How a small helical protein might hold a DUF6932 family protein

The target is a DUF6932 family protein from Burkholderia, and the sequence used here may be only one domain of it. The binder is a minibinder of 70 residues. Every structure and every outcome below is computed, not measured, so whether any of these designs really binds is unknown.

Target sequence: MTSKKQGRSTIEVKDEEYSADFGASGFLVDQVHLCTVEQINSGFVRPFPTSRTRPQIYDRFLTLRTAIEVIGVSAVQWLGDEFTSNAVHPESLDVVSVVPAHEADSLKEDHLAALFRFASRDAAHRVDGVCSPILLDAPANHPEREAFERAKVFWLMRLSRDVDGEPRGYIETKIDQGTEDAEE

Starting binder sequence: MKKDKLLKAFYLRQRIPAKAIKIKEEKGLTFKEPEKVFDEMMDIFDKLLEKFLEGDDDDDDFDDFLDLFF

The predicted pose of the binder on its target:
Amino acid sequence: MTSKKQGRSTIEVKDEEYSADFGASGFLVDQVHLCTVEQINSGFVRPFPTSRTRPQIYDRFLTLRTAIEVIGVSAVQWLGDEFTSNAVHPESLDVVSVVPAHEADSLKEDHLAALFRFASRDAAHRVDGVCSPILLDAPANHPEREAFERAKVFWLMRLSRDVDGEPRGYIETKIDQGTEDAEE
Amino acid sequence: MKKDKLLKAFYLRQRIPAKAIKIKEEKGLTFKEPEKVFDEMMDIFDKLLEKFLEGDDDDDDFDDFLDLFF
Repeated sequence: MTSKKQGRSTIEVKDEEYSADFGASGFLVDQVHLCTVEQINSGFVRPFPTSRTRPQIYDRFLTLRTAIEVIGVSAVQWLGDEFTSNAVHPESLDVVSVVPAHEADSLKEDHLAALFRFASRDAAHRVDGVCSPILLDAPANHPEREAFERAKVFWLMRLSRDVDGEPRGYIETKIDQGTEDAEE
Repeated sequence: MKKDKLLKAFYLRQRIPAKAIKIKEEKGLTFKEPEKVFDEMMDIFDKLLEKFLEGDDDDDDFDDFLDLFF
């Protein structure tokens, strides 16, 4: 007879909300944390009911996300900085949005202008505490491929290191355009 | 016409953090020094971009900026 029936269950509880895994530094444990938008709320907004800043920062993140969805491009987003710590009143969030270059190239002028407008004009420019650079993901044979790869390194280095250069985690989430093959 | 300028500005903005990393690699700089290079370059770029977007079409300023960094 097996002793595993006396032991601990191997079945994980599936009904728990996402809970952020903060290290001793107060930042996320050093890995990429794959989250849905609701899991970001559950991990970084709901657990801090007295926060004066987290709802406003989260609302700005949602506004950026909605703008990208209305424009009609897909994105991978990386979130970091003080918002992704256990600070009760963070003052800042970095959101790096990576959009396929061919999708940006195909945009009409007014949508491209809107996308450009929602990107921060520099890394230090914050709206409601949020800095929101947008990168265009250039494919292998694109003239901007090398610049994209280096820009990605810059932003990931900034997200994955604290002010002392010590490793920390950051969040990844997605904006999908959905599947269009089935509908024509 | 204006779409092409917008797209060029989008890619030029992206080259700024790329240049900061390239300088770090070439000079063996510490973790924080690329961010300082980035901040300085973005301050210059933002001023040129404001002139461009306000209808001040001084393409020579963009070319000079490009030559300095690319």

The site on the target is built mainly from two helical stretches, roughly Ala101 to Ala123 and Ala147 to Arg158, with a short strand, Ile134 to Leu136, and some loop residues. Its middle is greasy, with Leu112, Phe116, Phe154 and Met157. Charged residues such as Asp105, Glu109, Glu144, Arg150 and Arg158 are set among and around them. The binder's first helix supplies most of the contacts, and its second helix and the loop between them add the rest. Mutations are tried one set at a time, each on the running best, which at first is the starting binder.

Is glutamate 35 to phenylalanine, in the binder's second helix, likely to strengthen binding? Yes, likely: the model ranks it better, and it becomes the running best. Glu35 lies against the target's Phe154 and Arg158. Phe35 keeps both neighbours and adds Met157. A plausible reason is that an aromatic ring suits this largely nonpolar patch better than a charged side chain does.

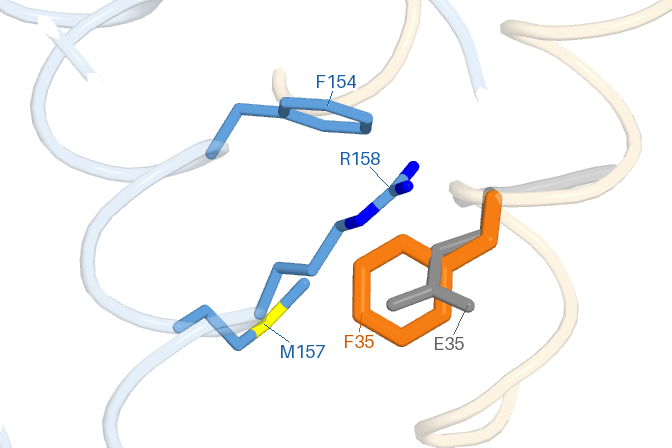
Glutamate 35 to phenylalanine, with the old side chain in gray, the new one in orange and the target's Phe154, Met157 and Arg158 in blue. Throughout, dashed lines are the polar contacts of just the one model drawn; some don't hold up in repeat predictions, and the text doesn't count them.

Is the variant with glutamine 14 to alanine, phenylalanine 38 to tyrosine and leucine 53 to phenylalanine an improvement over the running best for binding the target? No, it's a predicted step backward, and the running best stays. Gln14, in the first helix, uses its side chain to hydrogen-bond the backbone of the target's Leu136. Alanine cannot, though it still touches that residue. Tyr38 keeps Phe154 and Trp155 but leaves Asp122, while Phe53 stays on Phe116. The lost hydrogen bond may matter, but three mutations came together and none can be blamed alone.

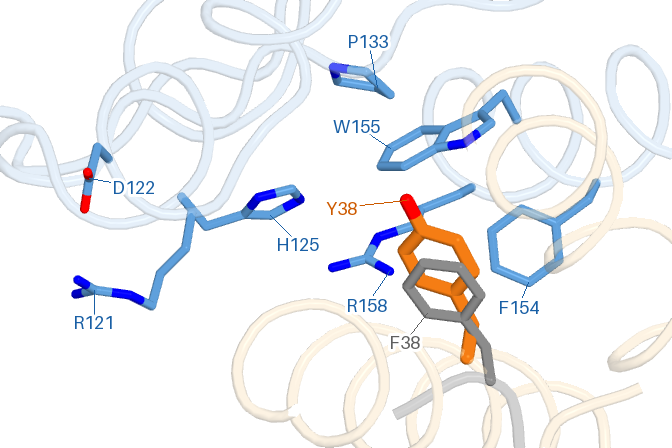
Phenylalanine 38 to tyrosine, shown with target residues including Asp122, Phe154 and Trp155.

What is the expected binding outcome of glutamine 14 to alanine, phenylalanine 31 to aspartate and phenylalanine 38 to tyrosine? Probably diminished binding, so the running best is unchanged. Ala14 again gives up the hydrogen bond to Leu136. Phe31, in the loop between the helices, rests on the target's Met157, Arg161 and Gly165, whereas Asp31 holds no steady contact. Nearby, the binder's Ile21 and Lys24 also let go of Met157. A small charged side chain is probably a poor substitute for a ring here, but the trial doesn't separate the three changes.

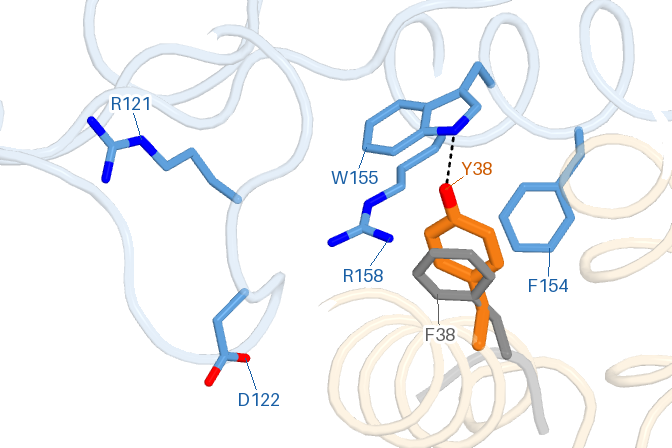
Phenylalanine 38 to tyrosine in this second combination, with the target's Asp122, Phe154, Trp155 and Arg158 among those drawn.

How would you characterise the impact of proline 17 to alanine, phenylalanine 38 to tyrosine and leucine 53 to phenylalanine on the bound state? The bound state is stabilised, by prediction, and this variant becomes the running best. Ala17, in the first helix, touches the same Ala151 and Phe154 as Pro17 did. Tyr38 and Phe53 behave as they did two trials ago. Elsewhere, Arg13 gains a hydrogen bond to the backbone of the target's Ser120, and Gln14 gains contact with Leu135 and Ala151, while Tyr11 loses its hydrogen bond to Asp105. Alanine generally suits a helix better than proline, which may help, but the gain belongs to the set.

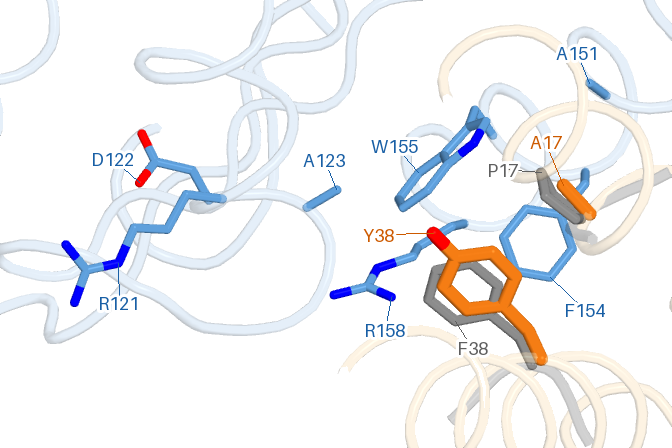
Proline 17 to alanine and phenylalanine 38 to tyrosine, with target residues including Ala151, Phe154 and Trp155.

What's the likely effect of alanine 18 to leucine, one position along the first helix? Likely a large loss in binding, and the running best stays. Ala18 nestles against the target's Ala147 and Arg150. Leu18 keeps Arg150 but loses Ala147. The bulkier side chain probably fits badly where a small one sits close to the target.

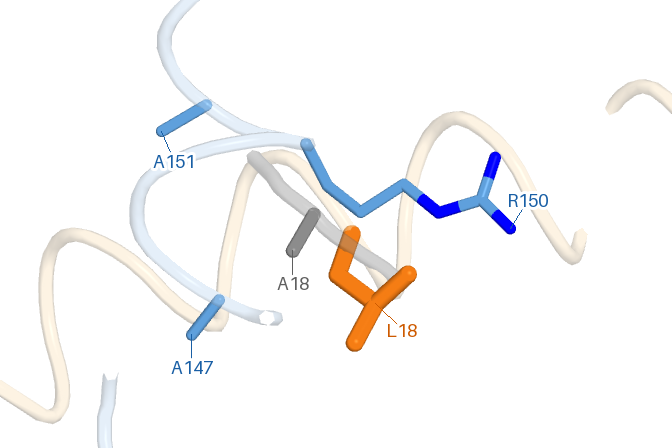
Alanine 18 to leucine, beside the target's Ala147, Arg150 and Ala151.

Is tyrosine 11 to isoleucine likely to strengthen binding? No, it probably weakens it, and the running best holds. Tyr11, in the first helix, reaches the target's Leu136, His142 and Glu144. Ile11 touches only Glu144. It is smaller and has neither ring nor hydroxyl, which probably leaves part of this surface uncovered.

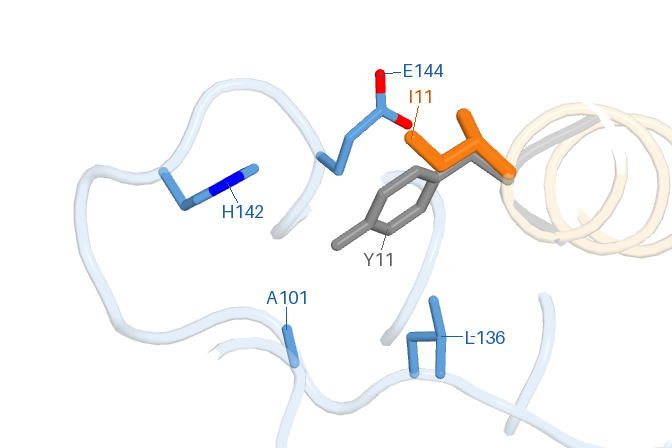
Tyrosine 11 to isoleucine, near the target's Leu136, His142 and Glu144.

Is the variant with phenylalanine 10 to isoleucine, phenylalanine 31 to tyrosine and phenylalanine 35 to tyrosine an improvement over the running best for binding the target? No, it's a predicted step backward and isn't kept. Phe10 fills a greasy pocket of Leu112, Leu115, Phe116, Ile134 and Leu136, and Ile10 loses Leu115 and Ile134. Tyr31 keeps its neighbours and adds a hydrogen bond to the backbone of Met157, and Tyr35 keeps its contacts too. The smaller residue at 10 is the likeliest weak point, though the trial doesn't isolate it.

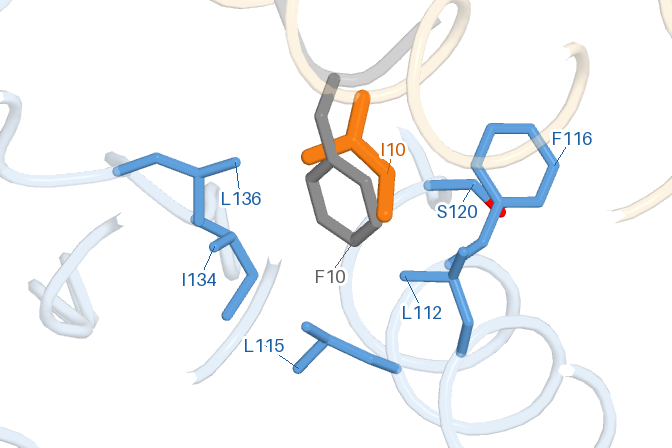
Phenylalanine 10 to isoleucine, among target residues including Leu112, Leu115, Phe116 and Ile134.

What is the expected binding outcome of alanine 17 to valine, lysine 24 to tyrosine and phenylalanine 31 to valine? Probably much diminished binding, so nothing is carried forward. Val17 still meets Ala151 and Phe154. Lys24, near the end of the first helix, rests on Met157, but Tyr24 finds no steady contact, and Val31 also loses everything Phe31 touched. Losing hold around Met157 probably hurts, but the share of each mutation is unknown.

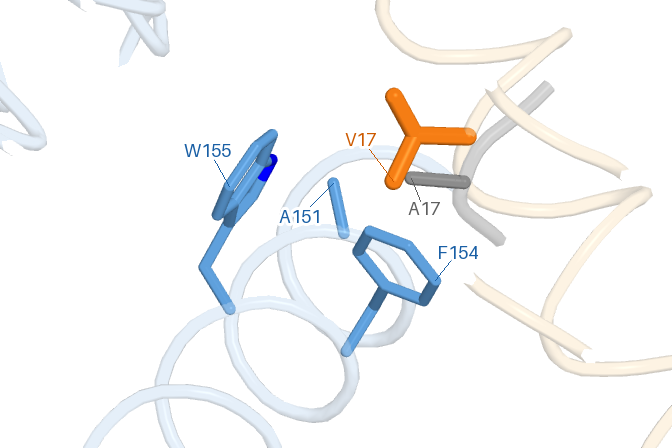
Alanine 17 to valine, with the target's Ala151, Phe154 and Trp155.

How would you characterise the impact of arginine 13 to glutamine, alanine 17 to glutamine and aspartate 63 to glutamate on the bound state? The bound state is strongly destabilised in the model, and the running best stays. Arg13 hydrogen-bonds Ser120, including its backbone, and lies on Ala123. Gln13 does none of this and only grazes Phe116. Gln17 keeps its neighbours and even gains a hydrogen bond to Trp155. Residue 63, in the third helix, has no steady target contact either way. Losing arginine's long, charged reach may be costly, but the changes came together.

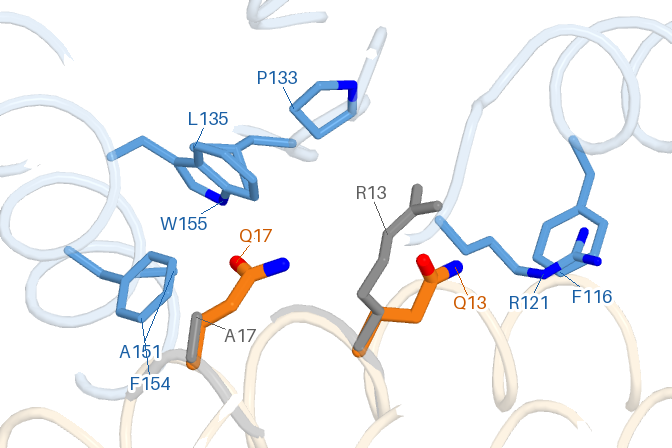
Arginine 13 to glutamine and alanine 17 to glutamine, with target residues including Phe116, Ala151, Phe154 and Trp155.

What's the likely effect of alanine 9 to glycine? Likely a loss in binding, and the running best stands. Ala9, in the first helix, sits on the target's Phe116, which Gly9 scarcely reaches. Glycine has no side chain to offer that ring, a probable reason for the drop.

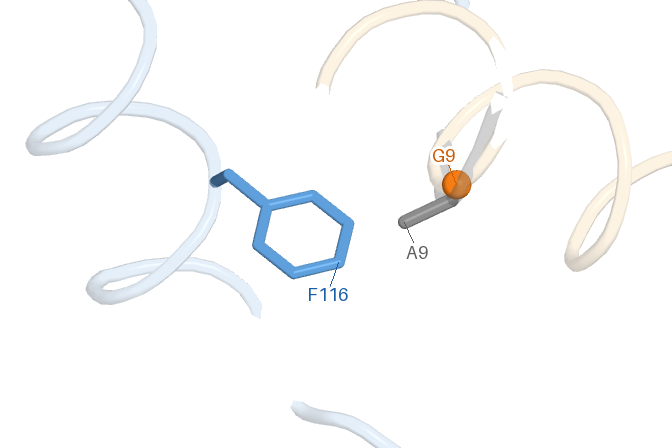
Alanine 9 to glycine, facing the target's Phe116.

Is the set leucine 7 to tryptophan, arginine 13 to lysine and glutamate 25 to lysine, all in the first helix, likely to strengthen binding? No, it probably weakens it greatly, and it is dropped. Trp7 hydrogen-bonds Asp105 but no longer rests on Leu112. Lys13 trades the Ser120 hydrogen bonds for one to the backbone of Ala119. Glu25 forms a salt bridge with the target's Arg150, and Lys25 has no steady contact. Placing a positive charge near that arginine is probably unfavourable, though the loss can't be pinned on one mutation.

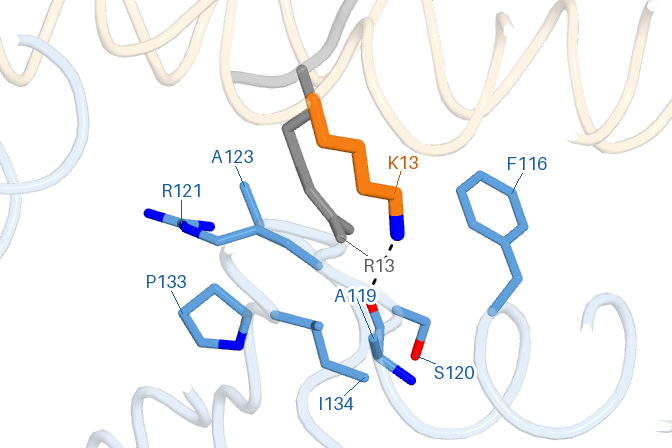
Arginine 13 to lysine, near target residues including Phe116, Ala119, Ser120 and Ala123.

Is the tyrosine 11 to phenylalanine variant an improvement over the running best for binding the target? No, it's a predicted step backward, and Tyr11 stays. Phe11 keeps all of tyrosine's neighbours, Leu136, His142 and Glu144, and lacks only the hydroxyl. Arg13 also loses its hydrogen bond to the Ser120 backbone. The contacts at position 11 itself don't explain the result.

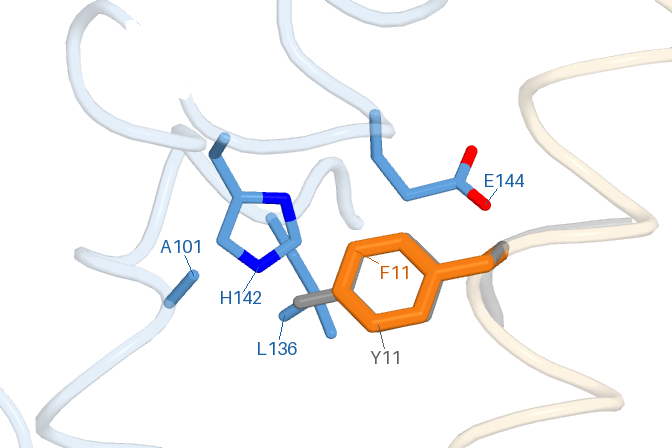
Tyrosine 11 to phenylalanine, near the target's Leu136, His142 and Glu144.

What is the expected binding outcome of phenylalanine 31 to threonine? Probably diminished binding, with the running best unchanged. Thr31 still meets Met157 but loses Arg161 and Gly165. Being smaller and without a ring, it probably covers too little of the target.

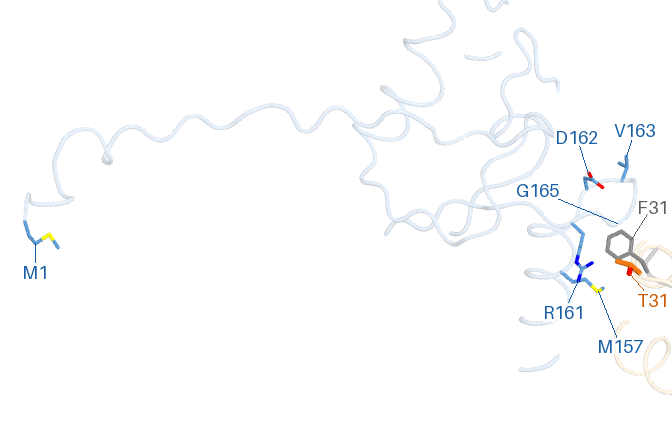
Phenylalanine 31 to threonine, with target residues including Met157, Arg161 and Gly165.

How would you characterise the impact of lysine 24 to phenylalanine on the bound state? The bound state is strongly destabilised, by prediction, and Lys24 remains. Phe24 still lies on Met157, while the binder's Pro34 moves off that same residue. These contacts are too little changed to account for so large a drop.

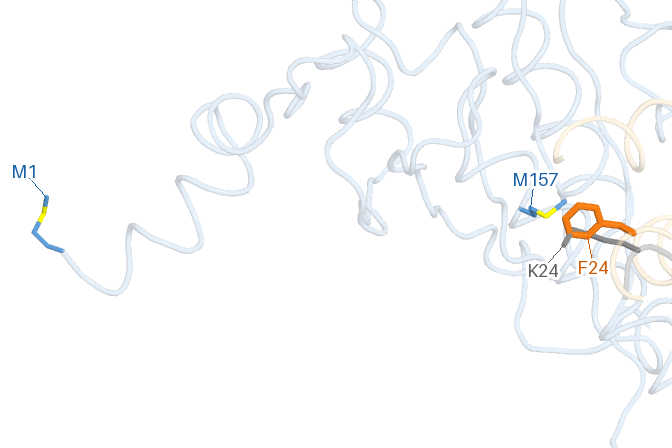
Lysine 24 to phenylalanine, beside the target's Met1 and Met157.

What's the likely effect of alanine 17 to serine? Likely a loss in binding, so Ala17 is kept. Ser17 touches the same Ala151 and Phe154. Its hydroxyl probably gains little against these nonpolar neighbours. Nearby, Arg13 loses its hydrogen bond to the Ser120 backbone.

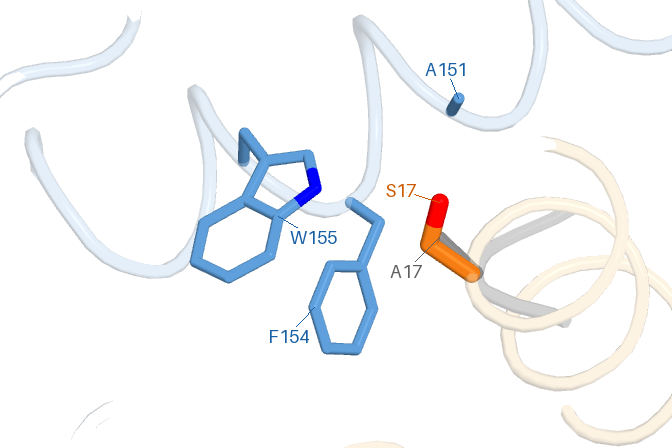
Alanine 17 to serine, with the target's Ala151, Phe154 and Trp155.

Is lysine 3 to phenylalanine, at the start of the first helix, likely to strengthen binding? No, it probably weakens it, and the running best stays. The side chain of Lys3 hydrogen-bonds the backbone of the target's Asp105 and Leu107. Phe3 keeps contact with Glu109 and Leu112 but can form no such bonds, which probably outweighs the hydrogen bonds Tyr11 gains to Asp105 and His142.

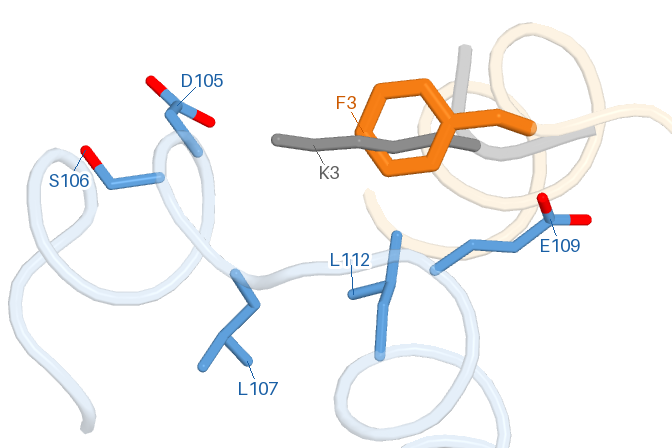
Lysine 3 to phenylalanine, near target residues including Asp105, Leu107, Glu109 and Leu112.

Is the variant with alanine 20 to isoleucine, lysine 22 to glutamine and lysine 24 to phenylalanine an improvement over the running best for binding the target? No, it's a predicted step backward and isn't adopted. Ala20 rests on Phe154, which Ile20 barely meets. Gln22 stays on Arg150, and Phe24 here loses Met157. The bulkier residue at 20 may fit poorly, but the three effects can't be separated.

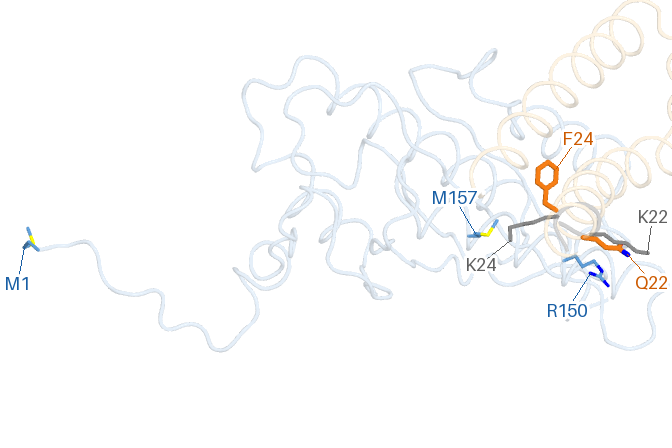
Lysine 22 to glutamine and lysine 24 to phenylalanine, with the target's Arg150 and Met157.

The overall best is therefore the design with glutamate 35 to phenylalanine, proline 17 to alanine, phenylalanine 38 to tyrosine and leucine 53 to phenylalanine. It is predicted to bind better than the starting binder.

Final binder sequence: MKKDKLLKAFYLRQRIAAKAIKIKEEKGLTFKEPFKVYDEMMDIFDKLLEKFFEGDDDDDDFDDFLDLFF

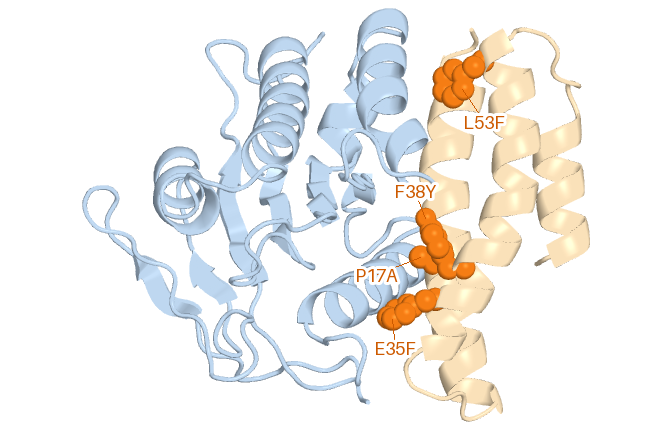
The whole final complex, with the target in pale blue, the binder in pale orange and the side chains that differ from the start as orange spheres.

What does this target want from a binder? The predictions favor a first helix that places small residues where it runs close to the target. Alanine does better than glycine at 9, leucine at 18 and serine at 17. Larger residues at 17 and 20 appear only in losing combinations, so the case against them is weaker. Aromatic side chains suit the greasy areas: phenylalanine at 35 against Phe154 and Met157, and at 31, where threonine does worse. Phenylalanine at 10 also looks worth keeping, though its replacement was never tried alone. Tyrosine at 11 is favored over both isoleucine and phenylalanine, so the ring alone doesn't seem to be enough.

Polar and charged residues have their places too. Lysine is favored at 3, where it hydrogen-bonds the target's backbone, and at 24, for reasons the contacts leave unclear. Arginine at 13, glutamine at 14 and glutamate at 25 make hydrogen bonds or a salt bridge that are probably worth protecting, but they were changed only alongside other residues. Tyrosine at 38 and phenylalanine at 53 belong to the best design, yet their own contributions remain unproven. The things to avoid are bulk at position 18, lost aromatic cover near Met157, and trading a polar anchor for a greasy side chain merely because the surroundings look greasy.